# Nanobody substitutions at an excisionase-family DNA-binding domain

A loop valine stands out on this target: the nanobody surrounds it with a tyrosine, an isoleucine and a tryptophan, and hydrogen-bonds to its backbone. The target is an excisionase-family DNA-binding domain-containing protein from Micrococcaceae.

Target sequence: MTVAMSQEVQGILSKATVTVEELAKVLVIGRRQAYEAVNRGDIPSIRLGHRILISTRVVNQILDAGTVPNQAA

Starting nanobody: EVQLVESGGGLVQPGRSLTLSCAASGFAADKHKTGWYRQAPGKQRELVAAILIHMLFYADSVKGRFTISRDNAKNSIYLQMNSLRPEDTALYYCAAIYRRDGEYGEYWGQGTQVTVSS

Predicted structure:
Amino acid sequence: MTVAMSQEVQGILSKATVTVEELAKVLVIGRRQAYEAVNRGDIPSIRLGHRILISTRVVNQILDAGTVPNQAA
Amino acid sequence: EVQLVESGGGLVQPGRSLTLSCAASGFAADKHKTGWYRQAPGKQRELVAAILIHMLFYADSVKGRFTISRDNAKNSIYLQMNSLRPEDTALYYCAAIYRRDGEYGEYWGQGTQVTVSS
Repeated sequence: MTVAMSQEVQGILSKATVTVEELAKVLVIGRRQAYEAVNRGDIPSIRLGHRILISTRVVNQILDAGTVPNQAA
Repeated sequence: EVQLVESGGGLVQPGRSLTLSCAASGFAADKHKTGWYRQAPGKQRELVAAILIHMLFYADSVKGRFTISRDNAKNSIYLQMNSLRPEDTALYYCAAIYRRDGEYGEYWGQGTQVTVSS
């Protein structure tokens, strides 16, 4: 069974930036896994004081297949 | 129509292994975030393992025991579960996160039961 996603996620993606917790919700991963990916630099982020923010453009790029293996080769 | 079909669940003794399979249709599994999730009775669904482009994610509780992989020719993703414990007992779901033309979607399979018991 396939289900289209919640209004919560659509609301998160309508903003210019998301928090690490919101990133975890959108990618459907754990909070710890989201922090690890951000801290390692696998997911670009912006630090504003104590806050870590991820551009929604980055999130959409990840969801739309940012680096996709070439299947034809 | 997008479909995800899990298989490979069953009843096994602690310490044994299982391989879960997820056959994807209606989309290319290698172009989307795909993964395995599980839900035990009375608990929230939790991430087990996921592939996102080139990034691999594992729950802390399964690191070193479970391995996620993808076979692009078969449009399938797999979860190799080794050293199974009773705490791994849950309904295991295959899922994909999809975004196309500004639409966000989550696609979930029906689940396959894994029970680890003596």

That valine is V28. Numbering runs sequentially along each chain, not by an antibody scheme. All structures and outcomes here are computed, with no assay behind them. Each mutant is built on the current lead, initially the starting nanobody.

## 1. K31->R

Binder K31, in CDR1, only grazes target A65. Predicted affinity for the K31->R mutant stays about the same, so lysine remains. Arginine brushes target A65 and G66, and probably amounts to another flexible positive charge at the rim.

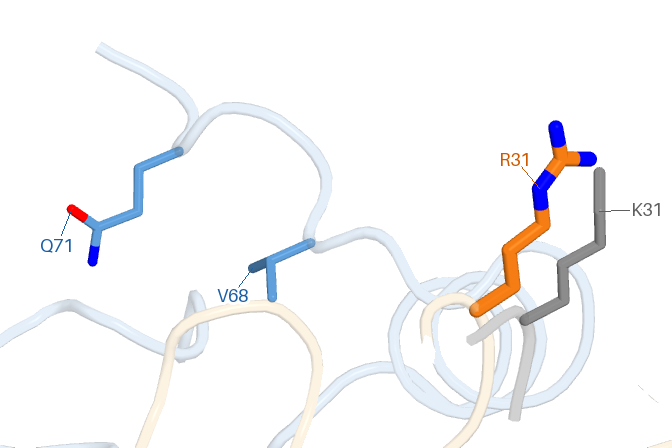
K31->R near target V68 and Q71, with the old side chain gray, the new one orange and target residues blue. These views use one predicted model apiece and draw its polar contacts as dashes; the text goes by what most predictions agree on, which may be fewer bonds.

## 2. K33->L

Binder K33, in CDR1, hydrogen-bonds to the backbone of target L27 and V28. Judged against the current lead, K33->L confers greatly improved predicted binding and is carried forward.

Leucine gives up those bonds and rests against target L27. The pose shifts: binder L52 trades target L27 for G66, binder R99 gains a backbone hydrogen bond with target L63, and binder Y107 reaches target M1. Binder M55 and F57 lose target I43 and A37, respectively. Burying a charge beside hydrophobic residues likely costs more than lysine's hydrogen bonds repay.

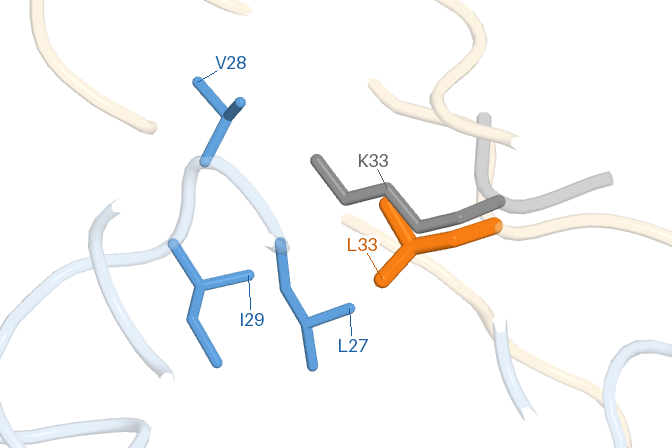
K33->L beside target L27, V28 and I29.

## 3. Y58->T

Binder Y58, in CDR2, hydrogen-bonds through its backbone to target Q33. With Y58->T, the binder is expected to bind much as before, and the lead is unchanged. Threonine keeps the bond, which presumably needs no help from the ring.

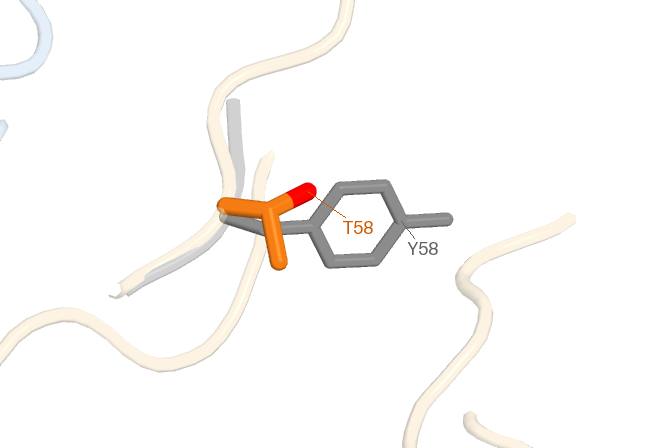
Y58->T, with no target residue close enough to draw.

## 4. I53->G

Binder I53, in CDR2, lies against target G66. If I53->G were made, binding would be expected to improve, and this mutant becomes the current lead.

Glycine only skims G66. Binder M55 regains target I43, while binder R99 loses packing against target N60 and D64. Removing bulk, or freeing the backbone, may let CDR2 settle more comfortably beside this target loop.

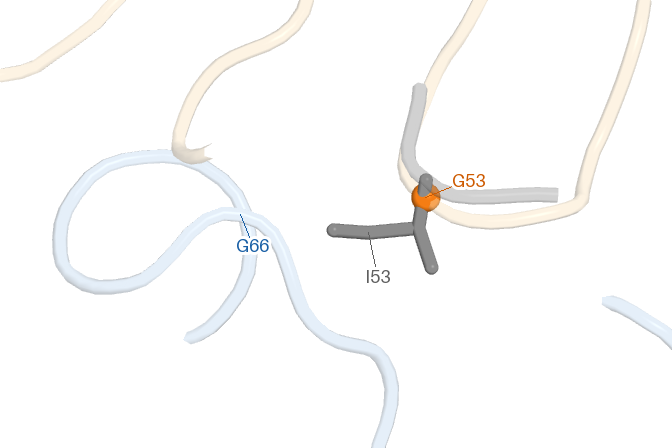
I53->G beside target G66.

## 5. E103->P

Binder E103, in CDR3, makes glancing contact with target M5. Predicted affinity for the E103->P mutant goes down, so glutamate stays. Proline has no lasting contact with the target, though binder M55 picks up target V68. So little direct contact is lost that I suspect proline's rigid backbone disturbs CDR3.

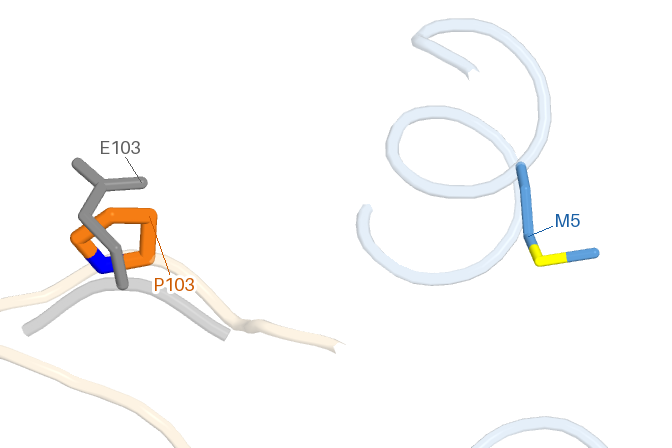
E103->P near target M5.

## 6. G53->Y

Binder G53 sits at the edge of contact with target G66. Against the current lead, G53->Y confers diminished predicted binding, and glycine is retained.

Tyrosine leans on target T67. Binder M55 loses target I43 and binder R99 recovers its packing on target N60 and D64, much as with isoleucine here. A bulky residue seems to hold CDR2 in a less favorable position.

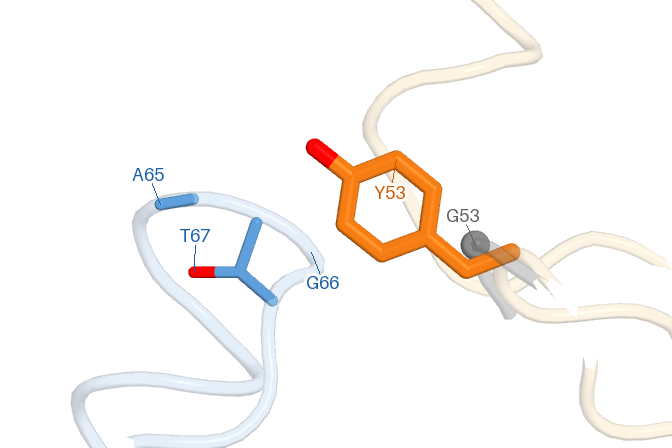
G53->Y beside target A65, G66 and T67.

## 7. E103->M

This substitution returns to binder E103 and its light touch on target M5. With E103->M, the modelled binder holds the target about as before, and the lead stands. Methionine finds no stable partner, suggesting that glutamate's charge contributes little.

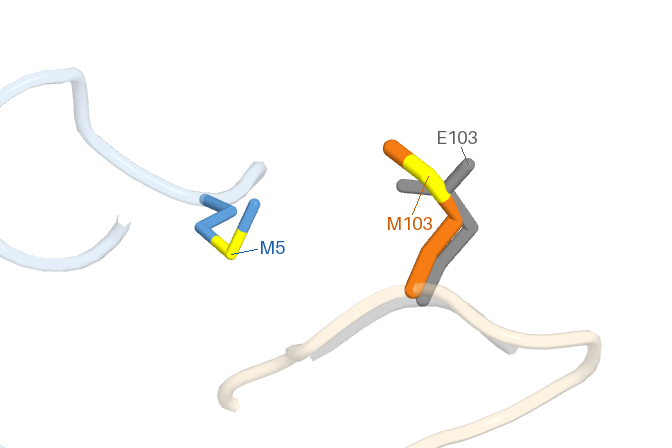
E103->M near target M5.

## 8. I97->V

Binder I97, in CDR3, presses against target L27 and V28. If I97->V were made, predicted binding would be essentially untouched, so isoleucine stays. Valine reaches both residues, which probably makes the extra methyl group dispensable.

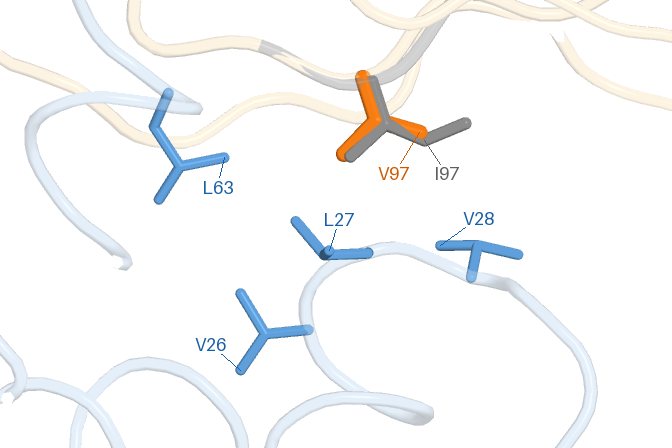
I97->V among target V26, L27, V28 and L63.

## 9. Y58->S

Serine now replaces binder Y58, whose backbone bonds to target Q33. Predicted affinity stays about the same, as does the lead. The bond persists, as one would expect of a main-chain interaction.

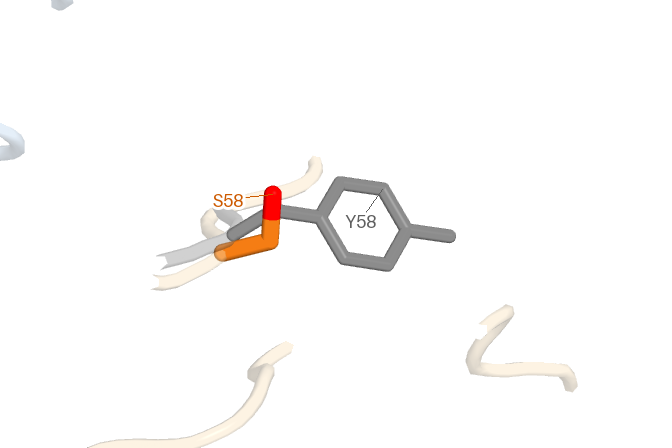
Y58->S, with no target residue within drawing range.

## 10. Y104->R

Binder Y104, in CDR3, nestles among target V9, L13, V26 and L63 and hydrogen-bonds to the V26 backbone. Judged against the current lead, Y104->R confers no appreciable change in predicted binding and is not adopted.

Arginine still meets V9, L13 and L63, and bonds to the backbone of target K25 and V26. Its long aliphatic stem apparently stands in for the ring, and its polar tip for the hydroxyl.

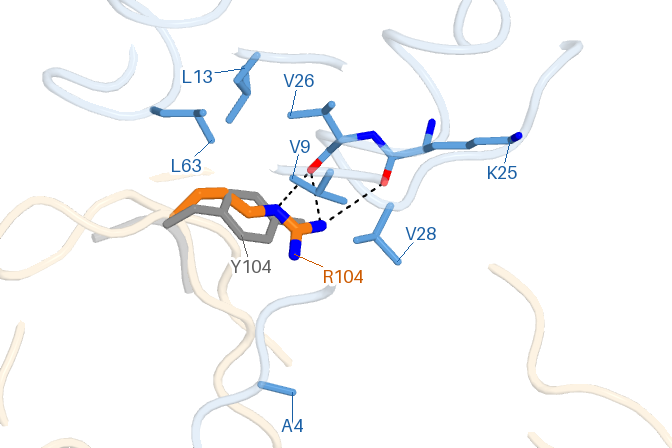
Y104->R among target V9, L13, K25, V26 and L63.

## 11. Y58->K

Lysine brings a positive charge to binder position 58, where tyrosine's backbone meets target Q33. With Y58->K, the binder is predicted to bind much as before, so tyrosine remains. The backbone bond survives again, and the side chain seems to matter little.

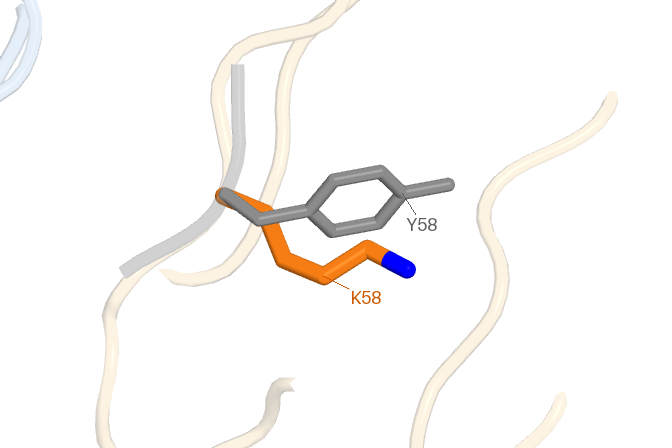
Y58->K, with no target residue near enough to show.

## 12. Y104->D

Aspartate replaces binder Y104, which spans the hydrophobic patch of target V9, L13, V26 and L63. If Y104->D were made, predicted binding would be severely compromised, and the lead keeps tyrosine.

Aspartate contacts only target M5, leaving both the patch and the V26 hydrogen bond. Binder R99 also loses its salt bridge to target D64. Aspartate is probably too short, and its charge is poorly suited to these nonpolar neighbors.

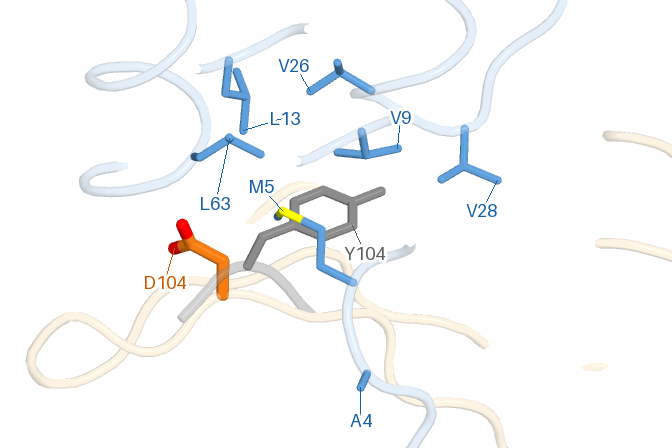
Y104->D with target M5, V9, L13, V26 and L63.

## 13. E103->F

An aromatic ring replaces binder E103, which just reaches target M5. Predicted affinity for the E103->F mutant is about level, and glutamate stays. Phenylalanine makes no persistent contact, so its hydrophobic surface apparently goes unused.

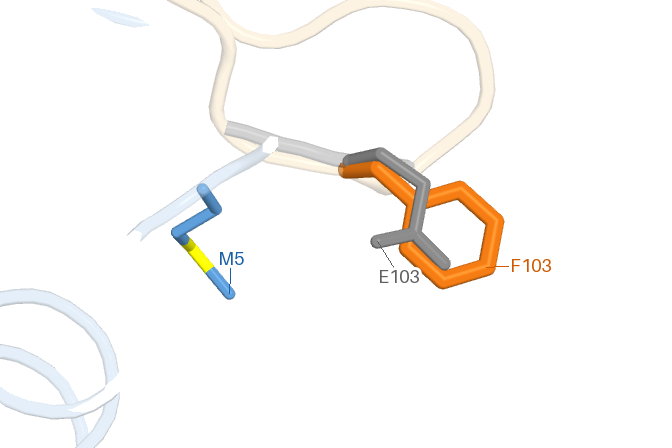
E103->F near target M5.

## 14. G105->E

Binder G105, in CDR3, lightly touches target V3. Relative to the current lead, G105->E confers diminished computed binding and is set aside.

Glutamate gains no firm contact, while binder I97 loses target L27 and binder Y107 loses target V3. CDR3 may need glycine's small size or flexibility here, although one substitution cannot separate these from charge.

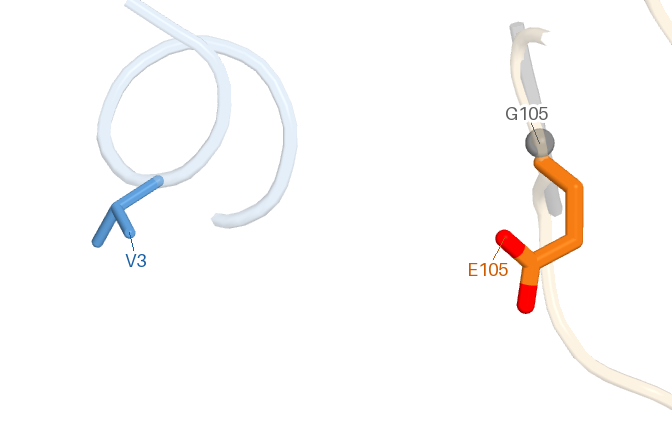
G105->E near target V3.

## 15. H54->N

Binder H54, in CDR2, has no consistent partner on the target. With H54->N, the binder is expected to bind about as well as before, and histidine stays. Asparagine is equally unengaged, which likely explains the indifference.

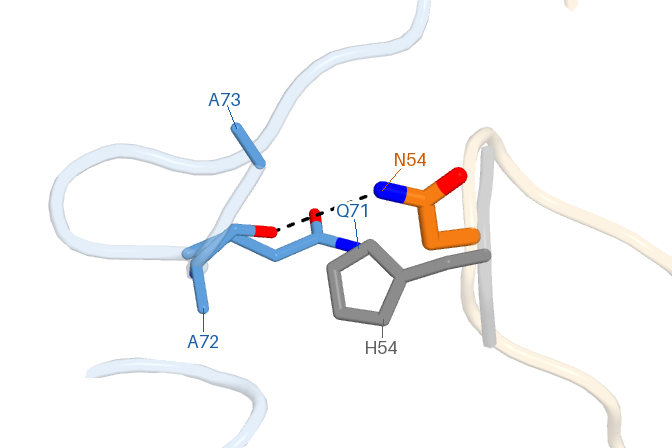
H54->N with target Q71, A72 and A73.

## 16. Y104->N

Asparagine replaces binder Y104, which covers target V9, L13 and L63 and bonds to the V26 backbone. If Y104->N were made, binding would be expected to suffer greatly, so tyrosine is retained.

Asparagine only grazes the patch and loses the hydrogen bond. Since it is neutral, charge alone is unlikely to explain the aspartate result. What tyrosine and arginine share, and both short residues lack, is reach.

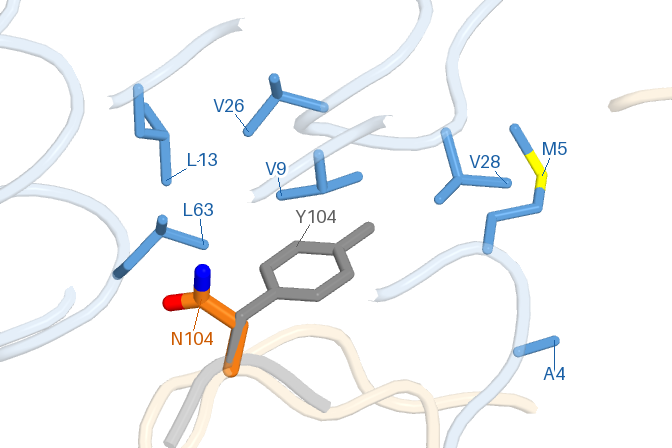
Y104->N among target V9, L13, V26 and L63.

## 17. L52->D

Binder L52, in CDR2, sits against target I62 and G66. Predicted affinity for the L52->D mutant falls sharply, and leucine stays.

Aspartate keeps G66 but loses I62, while binder M55 and F57 lose target I43 and Q33, respectively. New contacts, including a backbone hydrogen bond from binder G53 to target G66, do not compensate. The likely cost is trading hydrophobic packing for a poorly solvated charge.

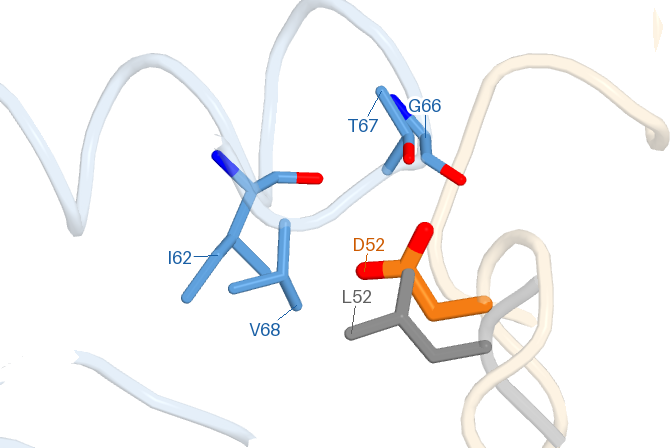
L52->D beside target I62, G66, T67 and V68.

## 18. L52->M

Methionine replaces binder L52 against target I62 and G66. Judged against the current lead, L52->M confers essentially no change in predicted binding, and the lead stands. Both contacts remain, suggesting that a nonpolar side chain of similar size suffices.

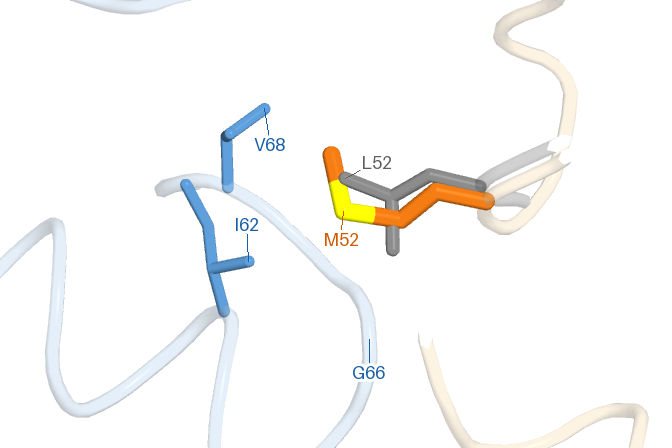
L52->M beside target I62, G66 and V68.

## The best design

The best design carries K33->L + I53->G. Its interface is modelled with confidence, and its predicted binding is far better than that of the starting nanobody.

Final sequence: EVQLVESGGGLVQPGRSLTLSCAASGFAADKHLTGWYRQAPGKQRELVAAILGHMLFYADSVKGRFTISRDNAKNSIYLQMNSLRPEDTALYYCAAIYRRDGEYGEYWGQGTQVTVSS

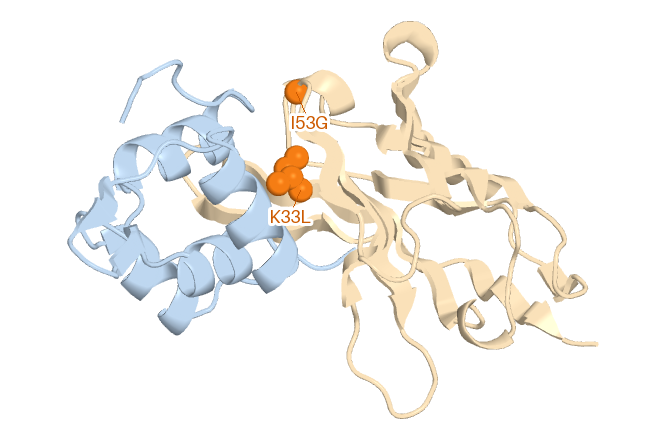
The whole final complex, with the target pale blue, the binder pale orange and side chains that differ from the start as orange spheres.

## What this target wants

The predictions favor nonpolar side chains against the target's hydrophobic surface: leucine rather than lysine at binder position 33, facing target L27, and leucine or methionine at 52, facing target I62. At binder 104 they favor a long side chain with a polar tip, tyrosine or arginine, that covers target V9, L13 and L63 and reaches the V26 backbone. Isoleucine and valine serve alike at binder 97.

In the model, binder Y37 and W108 flank target V28, and binder L47 and F57 cover target I29 and Q33. Binder D60, K63 and R99 form salt bridges with target R32, E36 and D64, respectively. These positions are never varied, so their individual worth is untested.

The predictions favor glycine at binder 53 and 105, and tolerate the substitutions tried at 31, 54 and 58, as well as methionine or phenylalanine at 103. They argue against bulk at 53, proline at 103 and glutamate at 105, and most strongly against lysine at 33, aspartate at 52 and short polar residues at 104.